Researcher: The target is a DUF7683 domain-containing protein from Pseudomonas: MRYFLEAFDAETEFLVFEVEVPASFEKELTEIMGWNEEQFGFEGYDLNEQKLSLIERLIGKRLADPRYTFQLTCNL

The starting nanobody, numbered sequentially, is: QVQLVESGGGLVQAGGSLRLSCAASERTFSRYAIGWFRQAPGKEREFVAAITRLGKKTDYADSVKGRFTISRDNNKNTISLQMNSLKPEDTAVYYCAAPLYGNGDLANTEYDHWGQGTQVTVSS

Predicted structure:
Amino acid sequence: MRYFLEAFDAETEFLVFEVEVPASFEKELTEIMGWNEEQFGFEGYDLNEQKLSLIERLIGKRLADPRYTFQLTCNL
Amino acid sequence: QVQLVESGGGLVQAGGSLRLSCAASERTFSRYAIGWFRQAPGKEREFVAAITRLGKKTDYADSVKGRFTISRDNNKNTISLQMNSLKPEDTAVYYCAAPLYGNGDLANTEYDHWGQGTQVTVSS
């Protein structure tokens, strides 16, 4: 499973950029997202400010910006 | 896998209305833009309408502008196509489809996930 933080332009909804979350953080992602079931690799989860901040700390990047909305996506 | 299920097709007189619905799995619904396509017998599949995943942008084929309206309700995991002023040339199997992700040209993007289709028949 590959995990990505995807940033979308808040006005156009176009994908602007993405950052891979290393699969080594899968347990931390599961806790942050509150997942109780296996991911299938087609999921996309809208991130509120708190969840985005926790993932930012996990990967050591600052990405929050009012121009963007963010999803965490699961990909095979 | 993303599963898409169309409903609301049927037989209607010219000038009438139908409302099609597309349902997707609740787990992944908000990830996808949705497009509607149609295919009449002996013709190639054609684009009808599309809506971005949050619903901020829509696009329509010229042949349906002003008659069809696409909408979505992410709280109910539904996408609807309201079809008004129907014509015999609108007769087709209608499919909802999802790309892996949205882009700026929903009419020409590659769609990877397709429903089974629903028949719309418009009699003269």
């Amino acid at each position: 499973m590959r995990y990505f933080l995807e940033a979308f332009d808040a006005e156009t909804e176009f994908l602007v950029f993405e950052v891979e979350v290393p699969a080594s953080f899968e347990k931390e992602l599961t806790e942050i997202m509150g997942w109780n079931e296996e991911q299938f690799g087609f999921e996309g989860y809208d991130l509120n400010e708190q969840k985005l901040s926790l993932i930012e700390r996990l990967i050591g990047k600052r990405l929050a910006d009012p121009r963007y909305t963010f999803q965490l996506t699961c990909n095979l | 896998q993303v599963q898409l299920v169309e409903s609301g097709g049927g037989l209607v007189q010219a000038g009438g209305s139908l409302r099609l619905s597309c349902a997707a799995s609740e787990r992944t619904f908000s990830r996808y833009a949705i497009g509607w396509f149609r295919q009449a017998p002996g013709k190639e599949r054609e684009f009808v309408a599309a809506i971005t995943r949050l619903g901020k942008k829509t696009d329509y084929a010229d042949s349906v502008k002003g008659r069809f309206t696409i909408s979505r309700d992410n709280n109910k995991n539904t996408i609807s196509l309201q079809m008004n002023s129907l014509k015999p040339e609108d007769t087709a199997v209608y499919y909802c489809a999802a790309p892996l992700y949205g882009n700026g040209d929903l009419a020409n993007t590659e769609y990877d996930h397709w429903g089974q289709g629903t028949q719309v028949t418009v009699s003269s």

Modeller: All structures and binding effects here are computed, not measured, and may be mistaken.

Researcher: What does valine in place of the binder's Thr109 do?

Modeller: This CDR3 threonine has no lasting contact with the target. Predicted binding is essentially unchanged, so the starting design stays the running best. Valine makes no steady contact either, which probably explains it.

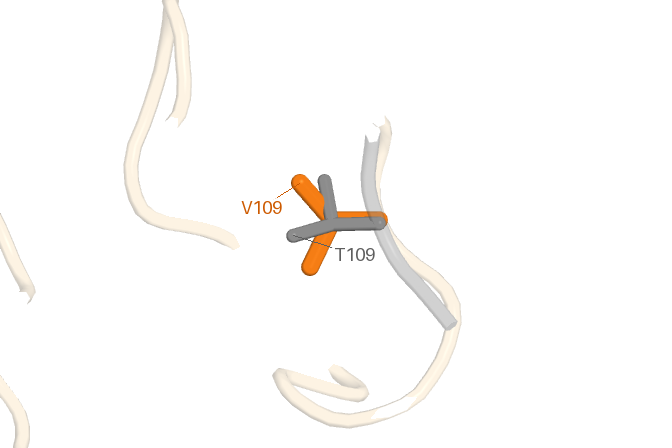
Valine (orange) in place of Thr109 (gray), with no target residue (blue in close-ups) near enough to draw. These views use one predicted model apiece and draw its polar contacts as dashes; the discussion ignores those that don't recur across predictions.

Researcher: And asparagine in place of Arg31, in CDR1?

Modeller: Arg31 hydrogen-bonds to the target's Asn75 and the backbone of its Phe42, Glu43 and Cys74. The swap is expected to reduce affinity greatly. No reliable binding arrangement emerges, perhaps because asparagine is too short to span those partners.

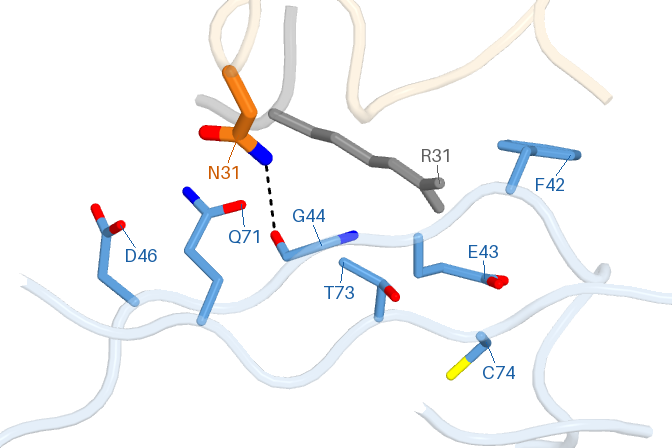
Asparagine in place of Arg31, with target Phe42, Glu43 and Cys74.

Researcher: What about serine in place of Gly55, in CDR2?

Modeller: The glycine only grazes target Glu13. This variant is a better predicted binder and becomes the running best. The backbone at 55 now hydrogen-bonds to Glu13, so serine may help by shaping the loop around that acid.

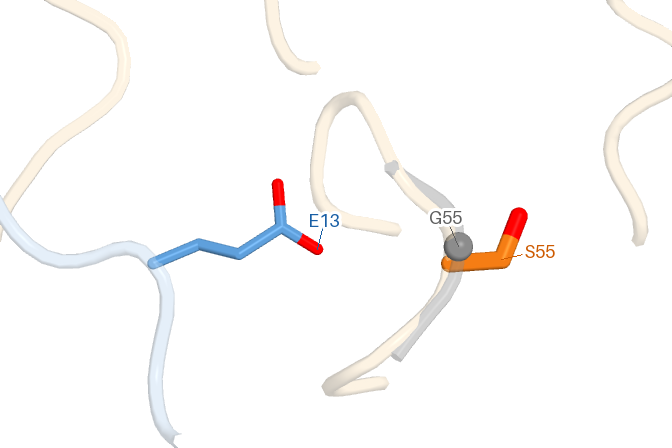
Serine in place of Gly55, with target Glu13.

Researcher: Glutamine in place of Arg53, asparagine in place of Ser55 and tyrosine in place of Gly104?

Modeller: In CDR2, Arg53 forms a salt bridge with target Asp46, and its backbone and Ser55's bond to target Glu13. Gly104, in CDR3, brushes target Phe14. The variant scores far below the running best and cannot be placed reliably. Losing the salt bridge is one plausible cause.

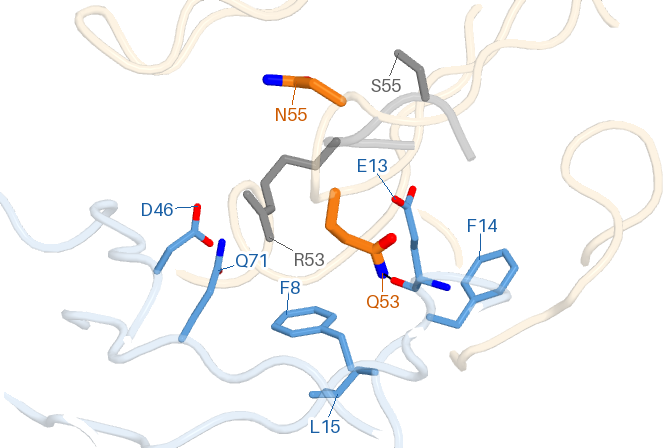
Glutamine in place of Arg53 and asparagine in place of Ser55, with target Glu13 and Asp46.

Researcher: And proline in place of Arg53, alone?

Modeller: That arginine links target Asp46 and Glu13. The swap is predicted to impair binding severely, leaving the complex uncertain. Proline has neither a charge nor a backbone NH, so it probably forfeits both links.

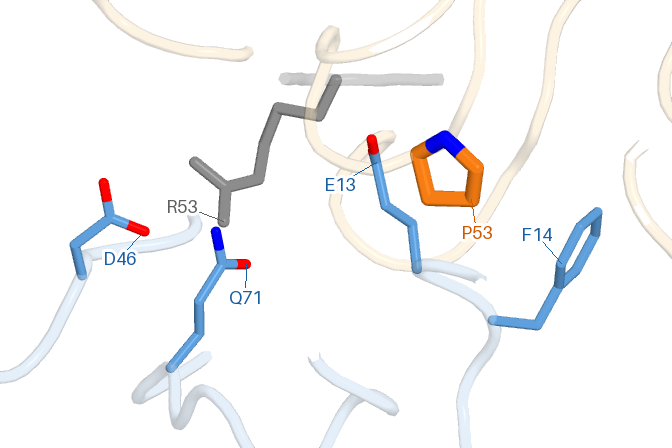
Proline in place of Arg53, with target Glu13 and Asp46.

Researcher: Leucine in place of Ser30, glutamate in place of Leu54 and leucine in place of Tyr101?

Modeller: Ser30's backbone bonds to target Gln71, Leu54 rests against and bonds to target Glu13, and Tyr101 skims target Glu6 and Glu18. This is a far poorer predicted binder, with no dependable contacts. Glutamate may repel Glu13, though its effect is not isolated.

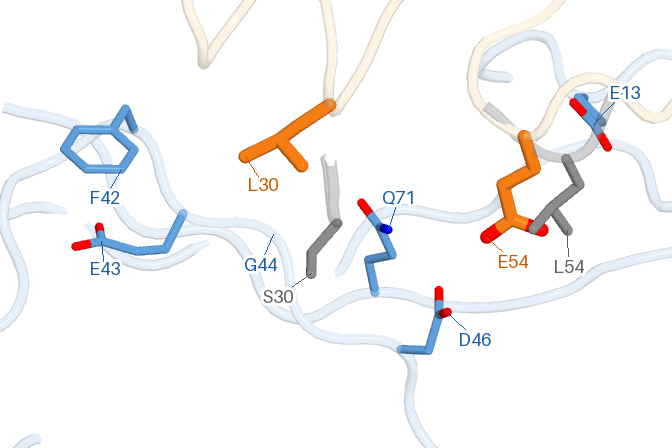
Glutamate in place of Leu54 and leucine in place of Ser30, with target Glu13 and Gln71.

Researcher: How about aspartate in place of Tyr32, methionine in place of Arg53 and isoleucine in place of Lys57?

Modeller: Tyr32 bonds to the backbone of target Phe42, Arg53 pairs with target Asp46, and Lys57 lies against target Thr12. Expected affinity falls sharply, and the binder's position is unresolved. Removing two positive charges and adding a negative one probably suits this acidic surface badly.

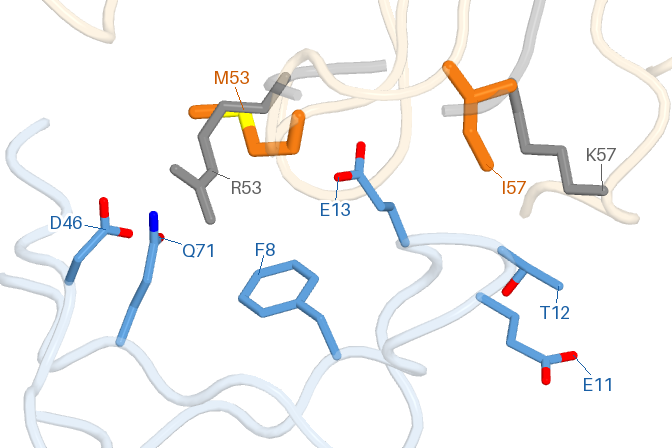
Isoleucine in place of Lys57 and methionine in place of Arg53, with target Thr12 and Asp46.

Researcher: Tyrosine in place of Arg31, with lysine in place of Leu54?

Modeller: Arg31 bonds to target Glu43, Cys74 and Asn75, while Leu54 holds target Glu13. The pair scores far below the running best, without a convincing complex. Tyrosine may be unable to reproduce arginine's hydrogen bonds, but lysine could also contribute.

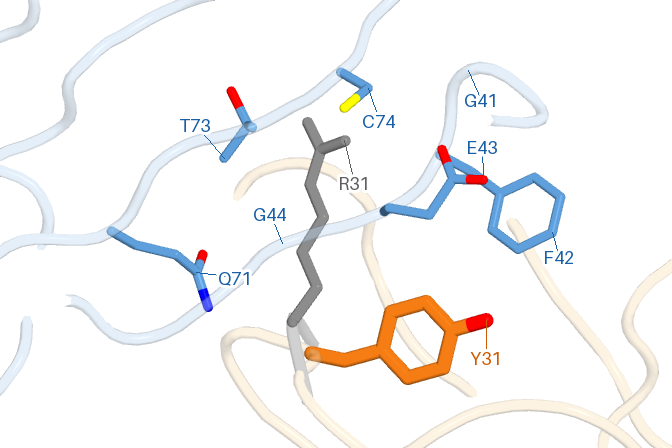
Tyrosine in place of Arg31, with target Glu43 and Cys74.

Researcher: What does alanine in place of Pro99 do?

Modeller: This CDR3 proline makes no persistent target contact. The swap is expected to enhance affinity and joins Ser55 in the running best. Alanine only brushes target Phe14, but the binder shifts. Arg31 leaves target Phe42 to form a salt bridge with target Glu6 and lie against target Phe8, and Ser30 bonds to target Gln71 through its side chain. Removing proline's constraint may allow this fit.

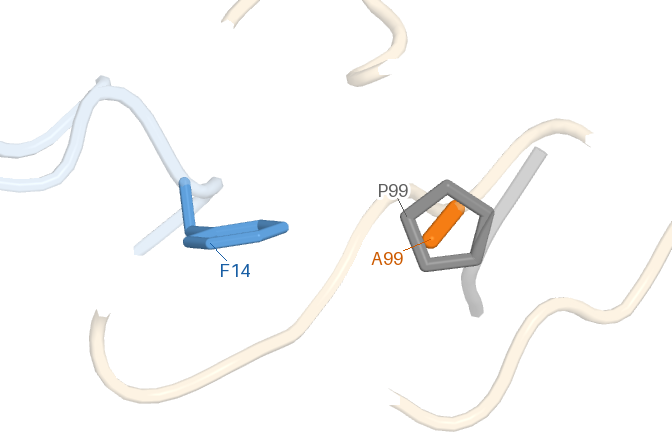
Alanine in place of Pro99 near target Phe14, with the old binder overlaid on the new pose.

Researcher: Serine in place of Arg27, lysine in place of Leu100 and alanine in place of Gly102?

Modeller: Arg27, in CDR1, covers target Phe40, Phe42 and Glu43. In CDR3, Leu100 touches target Phe8 and pairs backbones with target Leu15, while Gly102 grazes target Phe14. Predicted binding is greatly impaired. The binder shifts, and although Ala102 meets Phe14, Ser27 and Lys100 hardly reach the target. Lost packing in both loops is the likely cost.

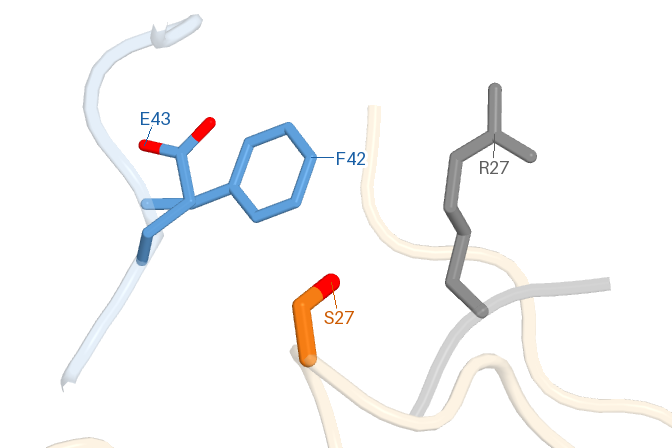
Serine in place of Arg27 near target Phe42 and Glu43, with the old binder overlaid on the new pose.

Researcher: Serine in place of Arg53, glycine in place of Ser55 and aspartate in place of Gly102?

Modeller: Arg53 now engages target Phe8, Asp46 and Thr69; the other two lightly touch target Glu13 and Phe14, respectively. The variant is a much poorer predicted binder with no trustworthy placement. It removes the salt bridge, undoes a helpful swap and adds an acid, any of which might matter.

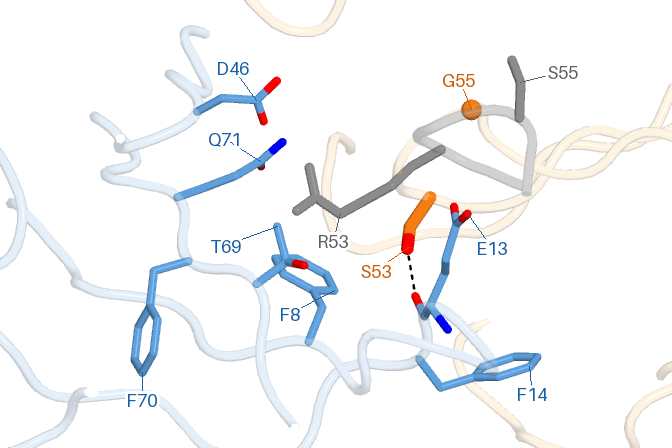
Serine in place of Arg53 and glycine in place of Ser55, with target Glu13, Asp46 and Thr69.

Researcher: And lysine in place of Arg53, with leucine in place of Ala99?

Modeller: Arg53 has those same three partners, and Ala99 just reaches target Phe14. Together the swaps are expected to reduce affinity greatly, and the contacts are uncertain. Lysine keeps the charge, so its different shape or leucine's bulk may be responsible.

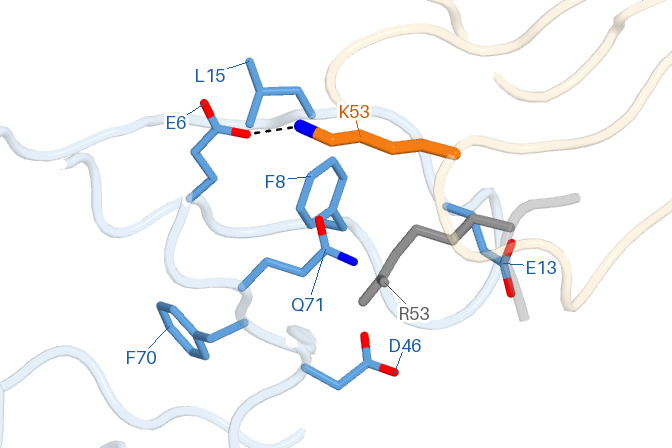
Lysine in place of Arg53, with target Phe8 and Asp46.

Researcher: Tyrosine in place of Arg27 and tryptophan in place of Gly102?

Modeller: Arg27 lies across target Phe40, Phe42 and Glu43, and Gly102 skims target Phe14. The variant scores below the running best. Tyrosine keeps only Phe42, while tryptophan settles against target Thr12 and Phe14. The added packing apparently does not make up for the arginine's reach or the glycine's flexibility.

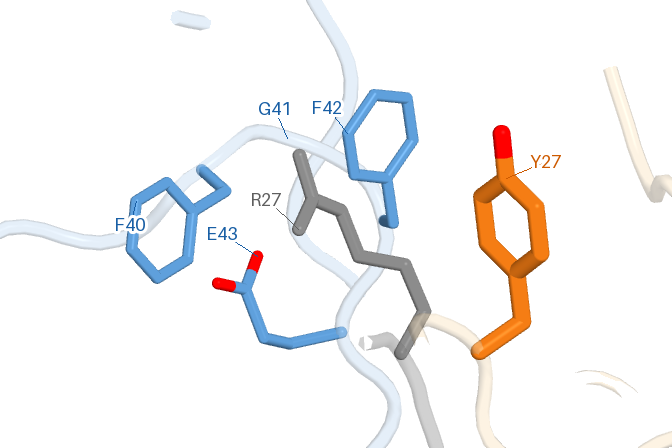
Tyrosine in place of Arg27, with target Phe40, Phe42 and Glu43.

Researcher: Tryptophan in place of Ser30, isoleucine in place of Arg31 and valine in place of Tyr101?

Modeller: Ser30 bonds to target Gln71, Arg31 pairs with target Glu6, and Tyr101 leans on target Leu15. These swaps are predicted to impair binding severely, and no clear complex forms. The new side chains probably cannot replace the two polar links.

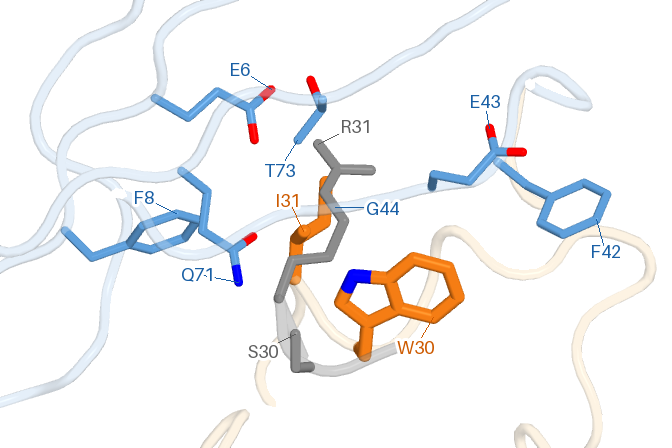
Isoleucine in place of Arg31 and tryptophan in place of Ser30, with target Glu6, Phe8 and Gln71.

Researcher: What about aspartate in place of Thr28 and arginine in place of Lys57?

Modeller: Thr28, in CDR1, brushes target Phe42, Glu43 and Gly44; Lys57, in CDR2, grazes target Glu11. The pair is predicted to improve binding, and both enter the running best. The new residues still touch only lightly, though Ser55 regains its backbone bond to target Glu13. The contacts do not clearly explain the gain.

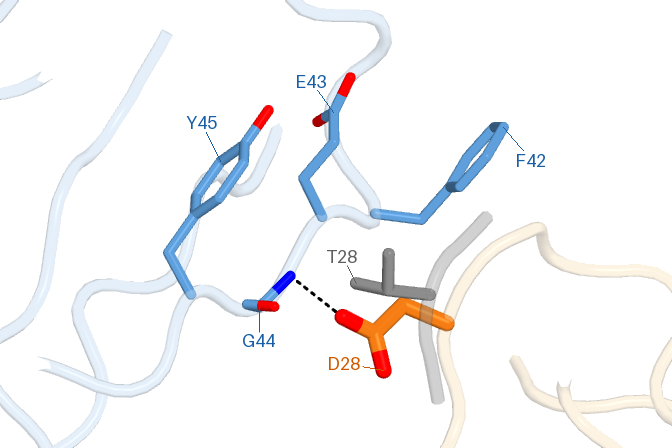
Aspartate in place of Thr28, with target Phe42, Glu43 and Gly44.

Researcher: Glycine in place of Glu26, valine in place of Leu100 and serine in place of Gly104?

Modeller: Glu26 skims target Phe42, Leu100 packs and pairs backbones with target Leu15, and Gly104 grazes target Thr12 and Phe14. This variant scores above the running best and replaces it. Valine keeps both Leu15 contacts, and the others stay peripheral. Shedding a negative charge might help, but no swap can be singled out.

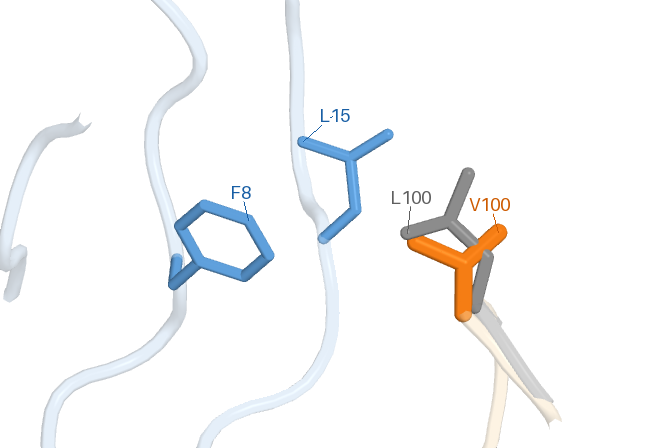
Valine in place of Leu100, with target Phe8 and Leu15.

Researcher: Glutamate in place of Gly26, threonine in place of Asp28 and histidine in place of Tyr101?

Modeller: Gly26 brushes target Phe42. Asp28 now pairs backbones with that residue and rests on target Glu43 and Gly44, while Tyr101 meets target Leu15. The result is a poorer predicted binder. Glu26 and Thr28 add contact with Phe42 and histidine keeps Leu15, so the contacts leave the loss unexplained.

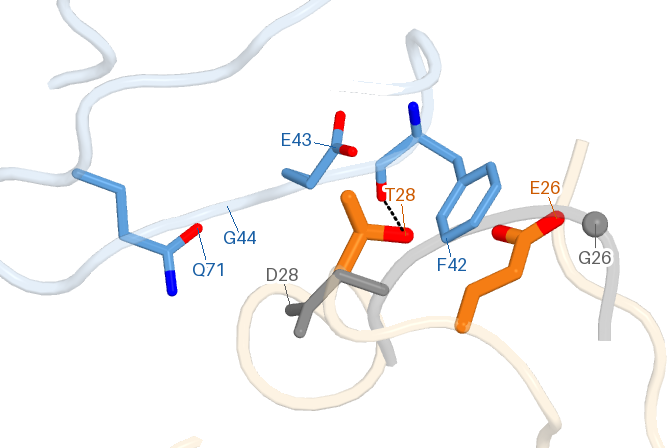
Threonine in place of Asp28 and glutamate in place of Gly26, with target Phe42, Glu43 and Gly44.

Researcher: Asparagine in place of Leu54 and tyrosine in place of Leu106?

Modeller: Leu54 touches target Glu13 and bonds to it through the backbone; Leu106, in CDR3, sits against target Phe14. Expected affinity drops greatly. Tyrosine keeps Phe14 and adds a bond to the backbone of target Thr12, but Asn54 loses the Glu13 bond. Disturbing that grip may be the cause.

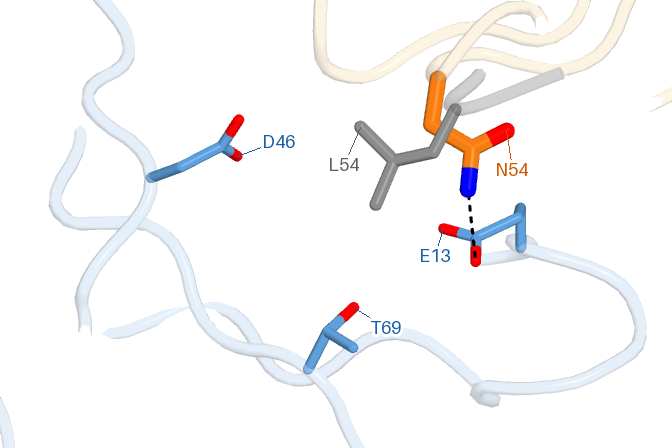
Asparagine in place of Leu54, with target Glu13, Asp46 and Thr69.

Researcher: And lysine in place of Arg53, by itself?

Modeller: Arg53 still engages target Phe8, Asp46 and Thr69. The swap is expected to reduce affinity and is not kept. Lysine preserves the packing and salt bridge but loses the Thr69 hydrogen bond, suggesting that arginine's branched tip offers more than charge.

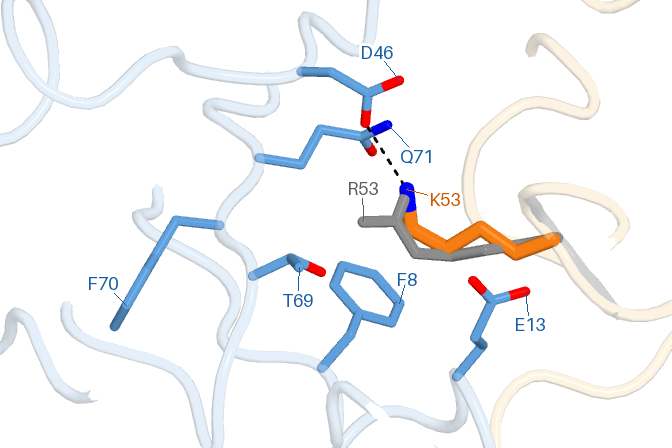
Lysine in place of Arg53, with target Phe8, Asp46 and Thr69.

Researcher: Which design is best overall?

Modeller: The one carrying Gly26, Asp28, Ser55, Arg57, Ala99, Val100 and Ser104. It is a far better predicted binder than the start, with a confidently modelled interface. Its sequence is: QVQLVESGGGLVQAGGSLRLSCAASGRDFSRYAIGWFRQAPGKEREFVAAITRLSKRTDYADSVKGRFTISRDNNKNTISLQMNSLKPEDTAVYYCAAAVYGNSDLANTEYDHWGQGTQVTVSS

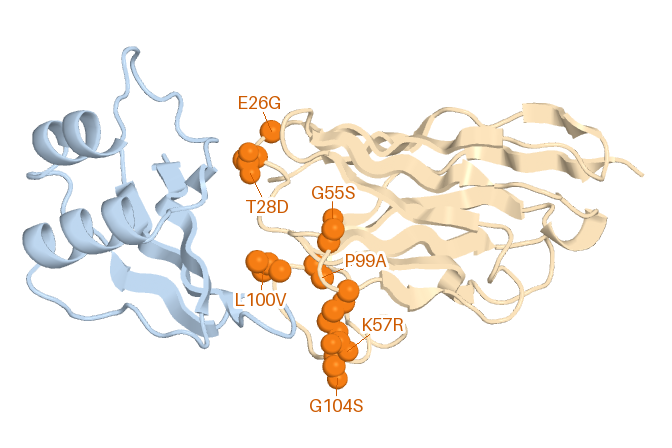
The final complex, with the target pale blue, the binder pale orange and side chains that differ from the start as orange spheres.

Researcher: What does this target want from a binder?

Modeller: The predictions favor arginines at binder positions 31 and 53, both supported by single swaps. The first pairs with target Glu6 and Glu18, the second engages target Asp46 and Thr69, and both lie against target Phe8. They also favor a CDR2 that hydrogen-bonds to target Glu13 through Thr52 and the backbones of Leu54 and Lys56, with serine at 55.

In CDR3, alanine is preferred to proline at 99. Hydrophobic side chains at 100 and 101 cover target Leu15, while binder Ala33, Leu106 and Thr109 meet target Phe14. In CDR1, Arg27 and the backbone of Asp28 hold target Phe42, and Ser30 bonds to target Gln71. These supporting roles rest mainly on contacts and combined swaps, so they are less certain.

The predictions argue against replacing either key arginine, even with lysine at 53. More tentatively, they disfavor polar or charged side chains at 54 and giving up the packing at 27 and 100.